Antibody Fv variants against an antibiotic biosynthesis monooxygenase

The target is an antibiotic biosynthesis monooxygenase from Alphaproteobacteria.

Target sequence: MTTSRLAVTARFDIIPGKEAAFMKEMKKQAENSLSLEPDCHYFDICVDVDNPGRIILYELYEDAAAFEEHLASRHFAEFVETITPMITAKEIERWNRV

Starting Fv: VH: QVQLVQSGAEVKKPGSSVKVSCKASGGSFSSYYIHWVRQAPGQGLEWMGGILPFLDIIDYNQRFKGRVTITADESTSTAYMELSSLRSEDTAVYYCARTRGPLSLREPFEYWGQGTLVTVSS VL: DIVMTQTPLSLSVTPGQPASISCRSSQSVVNRRGNNLLHWYLQKPGQSPQLLIYFASNRYSGVPDRFSGSGSGTDFTLKISRVEAEDVGVYYCMQGLDDTFTFGQGTKLEIK

Co-folded model of the target and the binder:
């Protein structure tokens, strides 16, 4: 078994005018991941200091299998469906946390 | 109704590359895995890899190490598989398939394209 | 890779008689939640594969109830209680647990 925790960064560009609706859903998803996924250890939401339409997430999972379970969760599927029409761009990257 | 339509048959020479397309319609594209499976004449099924377009997460069968590239274009709901350095053994029907459920690599393959025959001969 | 072994590789059945196809994996295909990541597909002559059974025992929508799947861990069985002419084709099991998904060799079902 690998012992490195898995970090995930996500960047979202939000359709102008949908920032508040996106943030409501993003906060709900962060709360759901932290409360419903035992192996989701951290979930931080950051907004660009100058651009309310640019969001960065930092998430921490026990391992790759934990992130796979996050992706397969019902609450994440609902989040993806809800936010897809609110964004213009996204970028997700995976990192080994040292 | 979900439908996967693949590009047409191709005849290729050894050493060249082929890129097969798989266009999805009738349902969500970006949140479902698209897998690629090939079948040599008279033989069984071989998984090549899969992509989750929303996260750009790609999984490859290591047997194709360095020869297969899987991509997706969310704006056209189209997945692509490119196989390079073709050999006669790569002659096969290439299928794309979409998973039953979203976001999980481990879902069964619910919808299949019609298949694309790639023939590699000199 | 997890090796999937199907038996028999070919099966000739009188219409109305039962058929049974075995699929054995070289290692367990159960995930940590207890789900068997084992699926069955049918490829009819000249067609793309189609999903029959998923997670070992769940019949896909529209699949007749004469088809059933059972088993766990490393040993799985597909049964057809009464074979019909439309059941002709090649049956494949597939495991979805490992980093590389693998199919069995296929079992060709024919009517005699």
């Amino acid at each position: 078994m690998t012992t490195s925790r898995l970090a995930v960064t996500a960047r979202f560009d939000i359709i102008p005018g949908k920032e508040a609706a996106f943030m409501k859903e993003m906060k709900k998803q962060a709360e759901n991941s932290l409360s419903l996924e035992p192996d989701c250890h951290y979930f931080d939401i950051c907004v660009d200091v100058d651009n309310p339409g640019r969001i960065i997430l930092y998430e921490l999972y026990e391992d790759a299998a934990a992130f796979e379970e996050h992706l397969a969760s019902r609450h994440f599927a609902e989040f993806v469906e809800t936010i897809t029409p609110m964004i213009t761009a996204k970028e997700i990257e995976r990192w080994n946390r040292v | 109704q979900v439908q996967l339509v693949q590009s047409g048959a191709e005849v290729k020479k050894p050493g060249s590359s082929v890129k097969v397309s798989c266009k999805a319609s009738g349902g969500s594209f970006s949140s479902y895995y698209i897998h690629w499976v090939r079948q040599a004449p008279g033989q069984g099924l071989e998984w090549m890899g899969g992509i989750l377009p929303f996260l750009d997460i790609i999984d490859y069968n290591q047997r194709f190490k360095g020869r297969v590239t899987i991509t997706a274009d969310e704006s056209t709901s189209t997945a692509y598989m490119e196989l390079s350095s073709l050999r006669s053994e790569d002659t096969a029907v290439y299928y794309c398939a979409r998973t039953r459920g979203p976001l999980s690599l481990r879902e069964p393959f619910e919808y299949w394209g019609q298949g694309t025959l790639v023939t590699v001969s000199s | 890779d997890i090796v999937m072994t199907q038996t028999p590789l070919s099966l000739s059945v009188t219409p109305g008689q039962p058929a049974s196809i075995s699929c054995r994996s070289s290692q367990s295909v159960v995930n940590r939640r207890g789900n068997n990541l084992l699926h069955w597909y049918l490829q009819k002559p000249g067609q793309s594969p189609q999903l029959l059974i998923y997670f070992a025992s769940n019949r896909y929508s529209g699949v007749p109830d004469r088809f059933s799947g059972s088993g766990s861990g490393t040993d799985f069985t597909l049964k057809i209680s009464r074979v019909e002419a439309e059941d002709v084709g090649v049956y494949y099991c597939m495991q979805g647990l490992d980093d590389t998904f693998t199919f069995g060799q296929g079992t060709k079902l024919e009517i005699k």

Every structure and outcome here is a prediction, with no affinity measurement behind it.

What happens with heavy-chain F54->D and L103->N, numbering each chain sequentially? F54 rests against target V80, I87 and K90, and L103 against target F76, A77 and V80. The modelled interface deteriorates sharply, and the starting design remains the incumbent, the best so far. The mutant cannot be placed reliably, probably because small polar side chains suit this largely hydrophobic surface poorly.

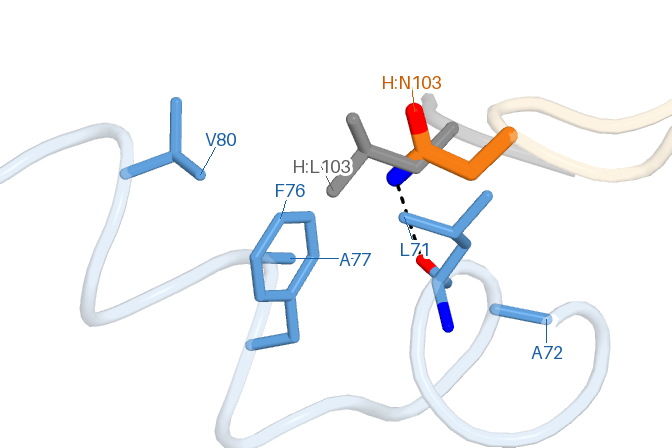
Heavy-chain L103->N, with the old side chain gray, the new one orange, and target residues including F76, A77 and V80 blue. In every panel, a dashed line is a polar contact in that particular model; only those that persist from model to model count as bonds in the text.

How do heavy-chain L103->I, L105->I and R106->D fare? L103 covers the patch around target F76, L105 grazes target E68, and R106 forms a salt bridge with that glutamate. The modelled interface deteriorates, leaving no trustworthy pose. Repulsion between the new aspartate and target E68 is a plausible cause, though the isoleucines may contribute.

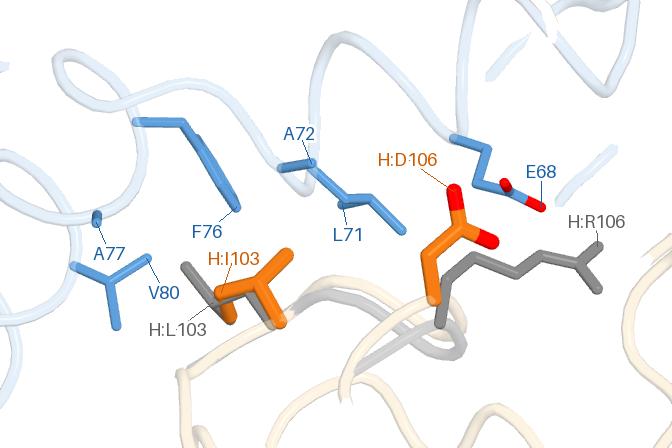
Heavy-chain L103->I and R106->D, laid onto the incumbent's pose near target E68, F76 and V80.

What about heavy-chain F54->Q and L55->M with light-chain R32->Y? F54 lies by target V80, L55 touches target L71 and I92, and R32 pairs with target D39 and E69. There is a large deterioration in the modelled interface, and the binding position becomes uncertain. Giving up both an aromatic ring and a charge facing acidic residues is probably costly.

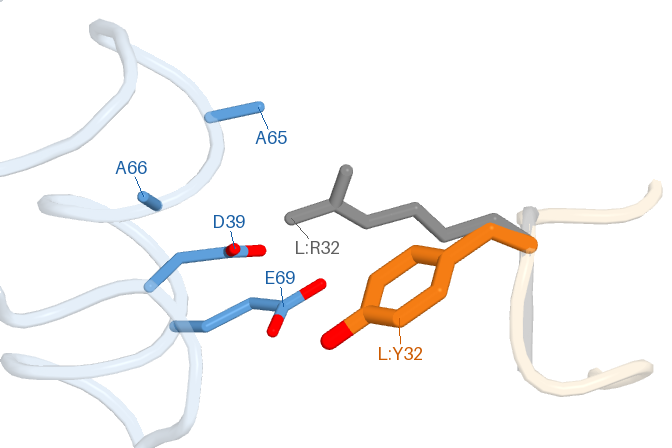
Light-chain R32->Y, laid onto the incumbent's pose near target D39 and E69.

What follows from heavy-chain S104->F and R106->K? In CDR-H3, S104 sits against target A72 while R106 reaches target E68. The modelled interface deteriorates severely, with no dependable pose. Lysine keeps the charge, so crowding by phenylalanine or the loss of arginine's reach may be responsible.

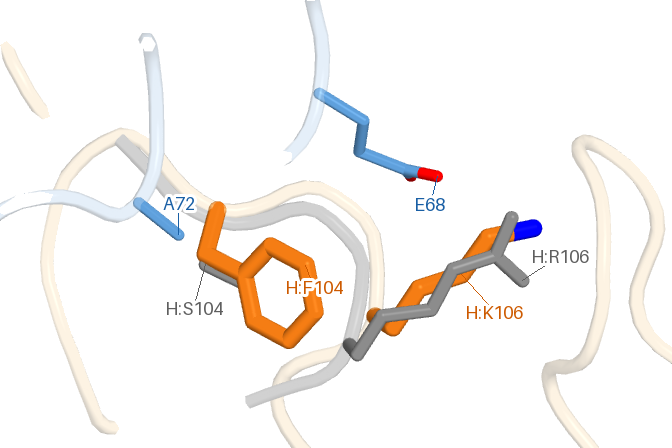
Heavy-chain S104->F and R106->K beside target E68 and A72.

How does CDR-H2 respond to heavy-chain F54->T and L55->Q? Together the original residues cover target L71, V80, I87, K90 and I92. This mutant's modelled interface deteriorates greatly. No convincing placement emerges, which suggests that this part of the target needs nonpolar partners.

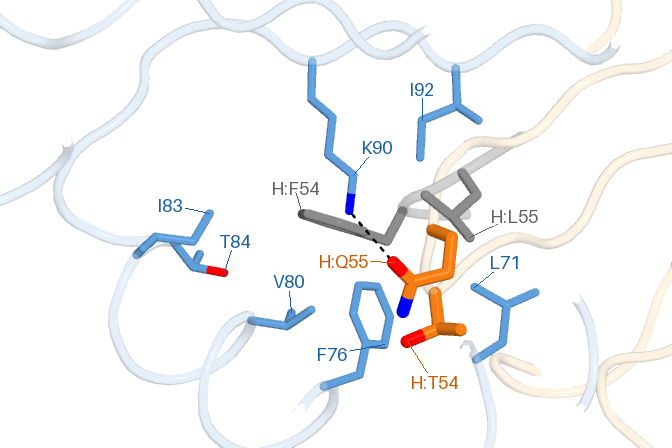
Heavy-chain F54->T and L55->Q near target L71, V80, K90 and I92.

What do heavy-chain S31->I and I57->L do alongside light-chain R33->K? S31 has no lasting contact, I57 leans on target F67, and R33 only brushes target E69. The modelled interface improves, and all three mutations pass into the new incumbent. Heavy-chain I31 just reaches target V80, L57 meets target R94 as well as F67, and light-chain K33 settles against target E69. Heavy-chain D59 gains a salt bridge with target R94, while heavy-chain S104 loosens from target A72. The added pairing and packing may explain the gain, but no single mutation can be credited.

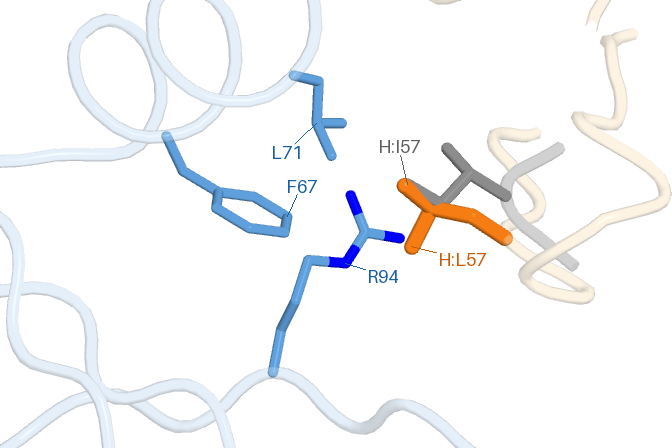
Heavy-chain I57->L among target F67, L71 and R94.

Where do heavy-chain T99->S and light-chain V30->E and K33->G lead? Of the old residues, only K33 steadily touches the target, at E69. The modelled interface deteriorates, so the incumbent stays. None of the replacements holds a contact, although heavy-chain L55 gains packing against target L71. Removing a positive charge and adding a negative one near an acidic patch is a likely drawback.

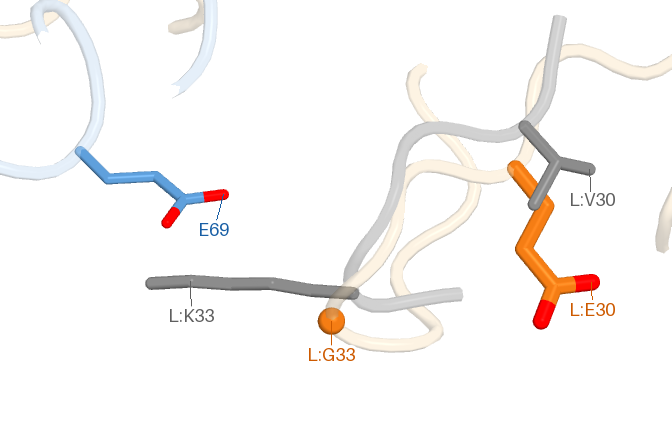
Light-chain K33->G and V30->E with target E69.

What comes of heavy-chain L57->I and S104->N? L57 contacts target F67 and R94, whereas S104 now scarcely reaches target A72. With this pair the modelled interface improves, and the mutant becomes the incumbent. The restored I57 keeps target F67, N104 fits against target A72, and heavy-chain L103 gains a backbone-to-backbone hydrogen bond with that alanine. Asparagine may seat CDR-H3 better on the helix, though its effect is not isolated.

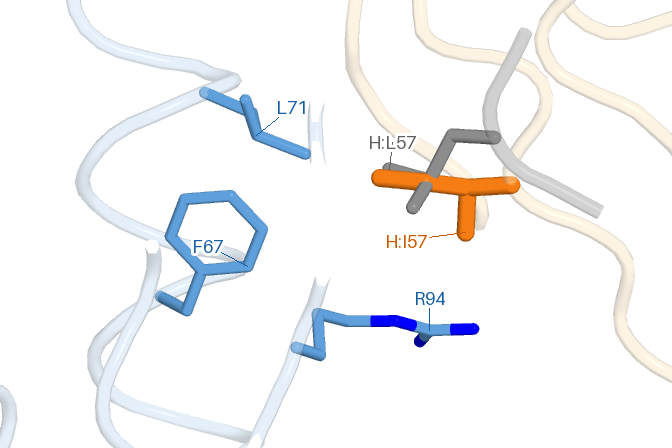
Heavy-chain L57->I among target F67, L71 and R94.

What is the effect of heavy-chain D56->N and light-chain G96->N? Neither position, in CDR-H2 and CDR-L3 respectively, has a stable target contact. The modelled interface improves, and both mutations are carried forward. Neither asparagine engages the target, so the contacts do not explain the gain.

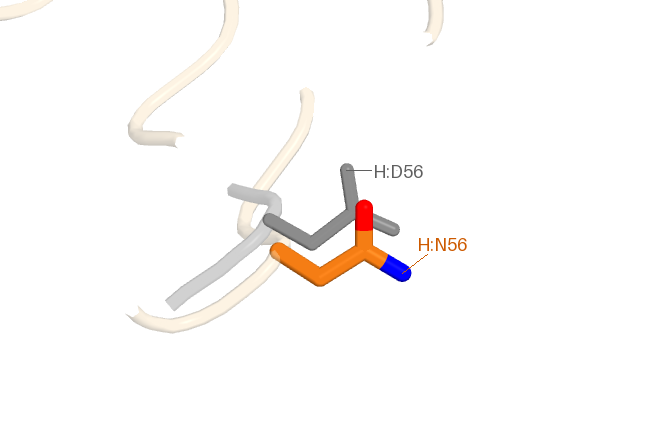
Heavy-chain D56->N, with no target residue near enough to draw.

How does a mutant with heavy-chain L103->F and R106->Y compare? L103 bonds to the backbone of target A72 and lies against F76 and A77, while R106 pairs with target E68. The modelled interface deteriorates steeply, and no reliable pose remains. The rings may fit poorly along the helices, and tyrosine cannot replace the salt bridge.

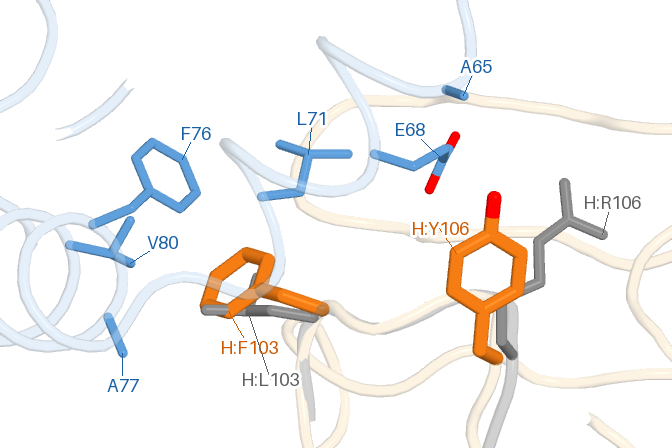
Heavy-chain L103->F and R106->Y near target E68, F76 and A77.

What if heavy-chain Y33->Q accompanies light-chain Y60->F? Y33 skims target L71, and Y60 has no regular partner on the target. The modelled interface is essentially unchanged, and the incumbent is kept. Neither new residue makes a steady contact, but heavy-chain L103 gains packing with target V80, and heavy-chain L105 with target E68 and L71. The tyrosines may matter little, or these gains may offset their loss.

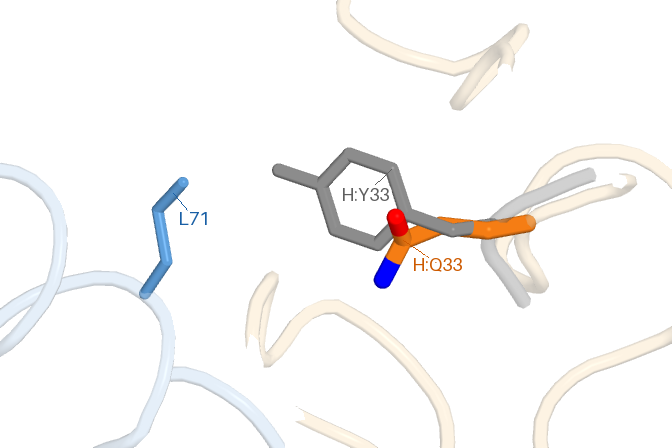
Heavy-chain Y33->Q with target L71.

What results from heavy-chain L52->Y and F54->V? L52 lightly touches target L71, while F54 presses on target V80 and K90 and makes a backbone hydrogen bond to K90. The modelled interface deteriorates greatly. Y52 still only grazes target L71, and V54 keeps the hydrogen bond but loses the packing. Nearby, heavy-chain L55, L103 and N104 lose their packing with target L71, F76 and A72 respectively. Heavy-chain I57 picks up target L71 and I92, and L103 picks up target A72. Valine seems too short to replace the ring, though the larger tyrosine could also drive the rearrangement.

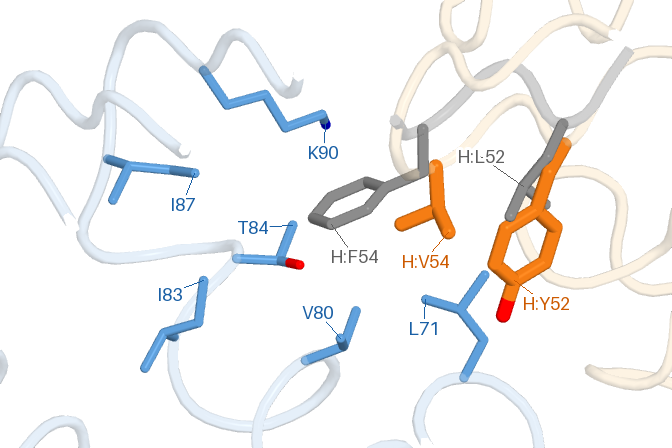
Heavy-chain F54->V and L52->Y near target L71, V80 and K90.

How do heavy-chain L103->K and R106->P play out? These positions hold CDR-H3 against target A72, F76, A77 and E68. A severe deterioration of the modelled interface follows. The pose shifts, neither new residue keeps a contact, and heavy-chain N104 leaves target A72. Lysine probably resists burial, while proline removes the charge and may distort the loop.

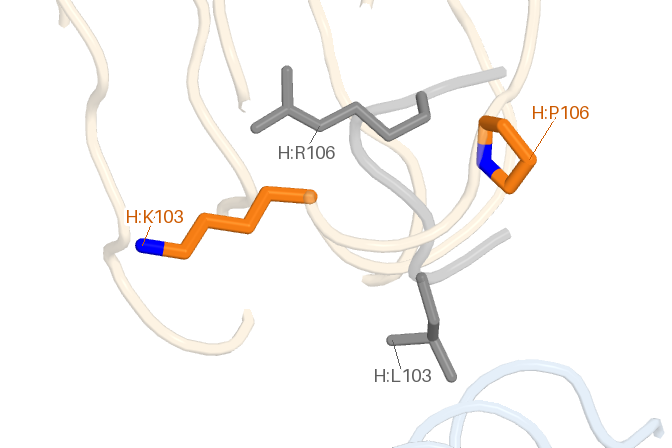
Heavy-chain L103->K and R106->P, with the incumbent laid onto the mutant's pose and no target residue near enough to draw.

What changes with heavy-chain I58->V and D59->P? Both old residues engage R94 on a target strand, I58 through a backbone hydrogen bond and D59 through a salt bridge. The modelled interface deteriorates sharply, and both links vanish. Proline cannot supply the negative charge and may also bend the neighboring backbone out of position.

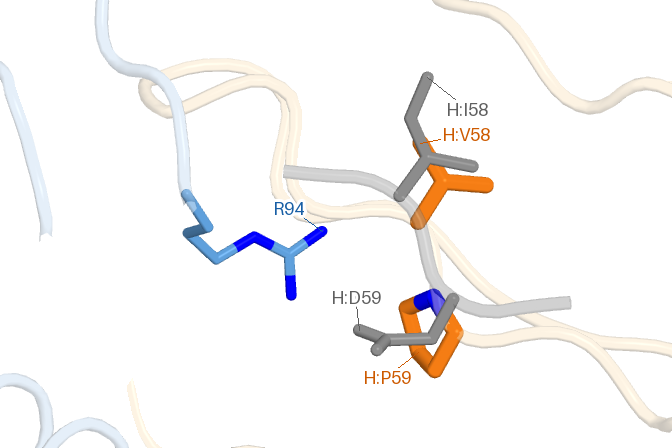
Heavy-chain I58->V and D59->P with target R94.

What happens when heavy-chain F54->R joins L103->I? F54 lies against target V80 and K90, and L103 against target F76 and A77. Here the modelled interface deteriorates badly, and the complex has no well-defined arrangement. Arginine likely suits the nonpolar patch poorly, and isoleucine branches closer to the backbone than leucine, which may spoil its fit.

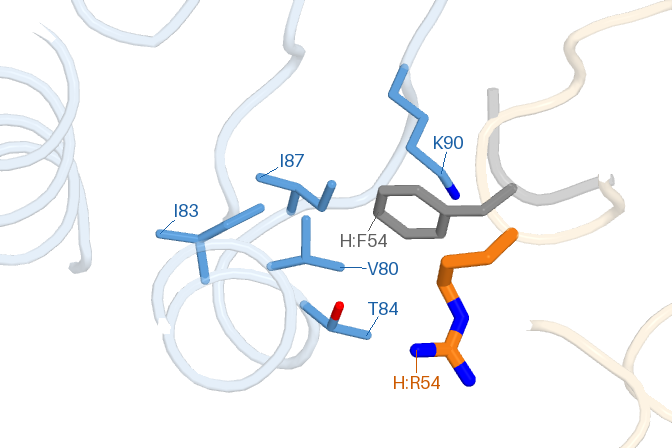
Heavy-chain F54->R near target V80, I87 and K90.

Which design ranks best overall? It is the incumbent carrying heavy-chain S31->I, D56->N and S104->N with light-chain R33->K and G96->N, and with heavy-chain position 57 back at isoleucine. Its modelled interface improves greatly over the start and is predicted with confidence.

Final Fv: VH: QVQLVQSGAEVKKPGSSVKVSCKASGGSFSIYYIHWVRQAPGQGLEWMGGILPFLNIIDYNQRFKGRVTITADESTSTAYMELSSLRSEDTAVYYCARTRGPLNLREPFEYWGQGTLVTVSS VL: DIVMTQTPLSLSVTPGQPASISCRSSQSVVNRKGNNLLHWYLQKPGQSPQLLIYFASNRYSGVPDRFSGSGSGTDFTLKISRVEAEDVGVYYCMQNLDDTFTFGQGTKLEIK

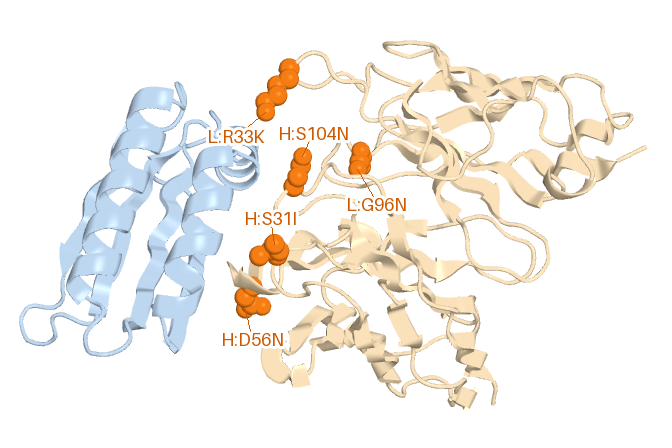
The whole final complex, with the target pale blue, the binder pale orange and side chains that differ from the start as orange spheres.

What does this target want from a binder? The predictions favor a hydrophobic center built from the heavy chain: aromatic F54 against target V80 and K90, L55 against target L71, F76 and I92, isoleucine or leucine at 57 against target F67, and L103 against target F76 and A77. A modest polar side chain at heavy-chain 104, asparagine in the best design, sits beside target A72. Backbone hydrogen bonds link heavy-chain F54, I58 and L103 to target K90, R94 and A72.

Around that center, the predictions favor complementary charges. Acidic heavy-chain D59 and framework E74 meet target R94 and K90, heavy-chain R106 meets target E68, and light-chain R32 meets target D39, D63 and E69. They argue against smaller, polar or charged replacements for heavy-chain F54, any tested substitute for heavy-chain L103 or R106, a bulky ring at heavy-chain 104, and proline in place of a salt-bridging residue. Because every mutant combines mutations, these preferences are inferred from patterns across the series.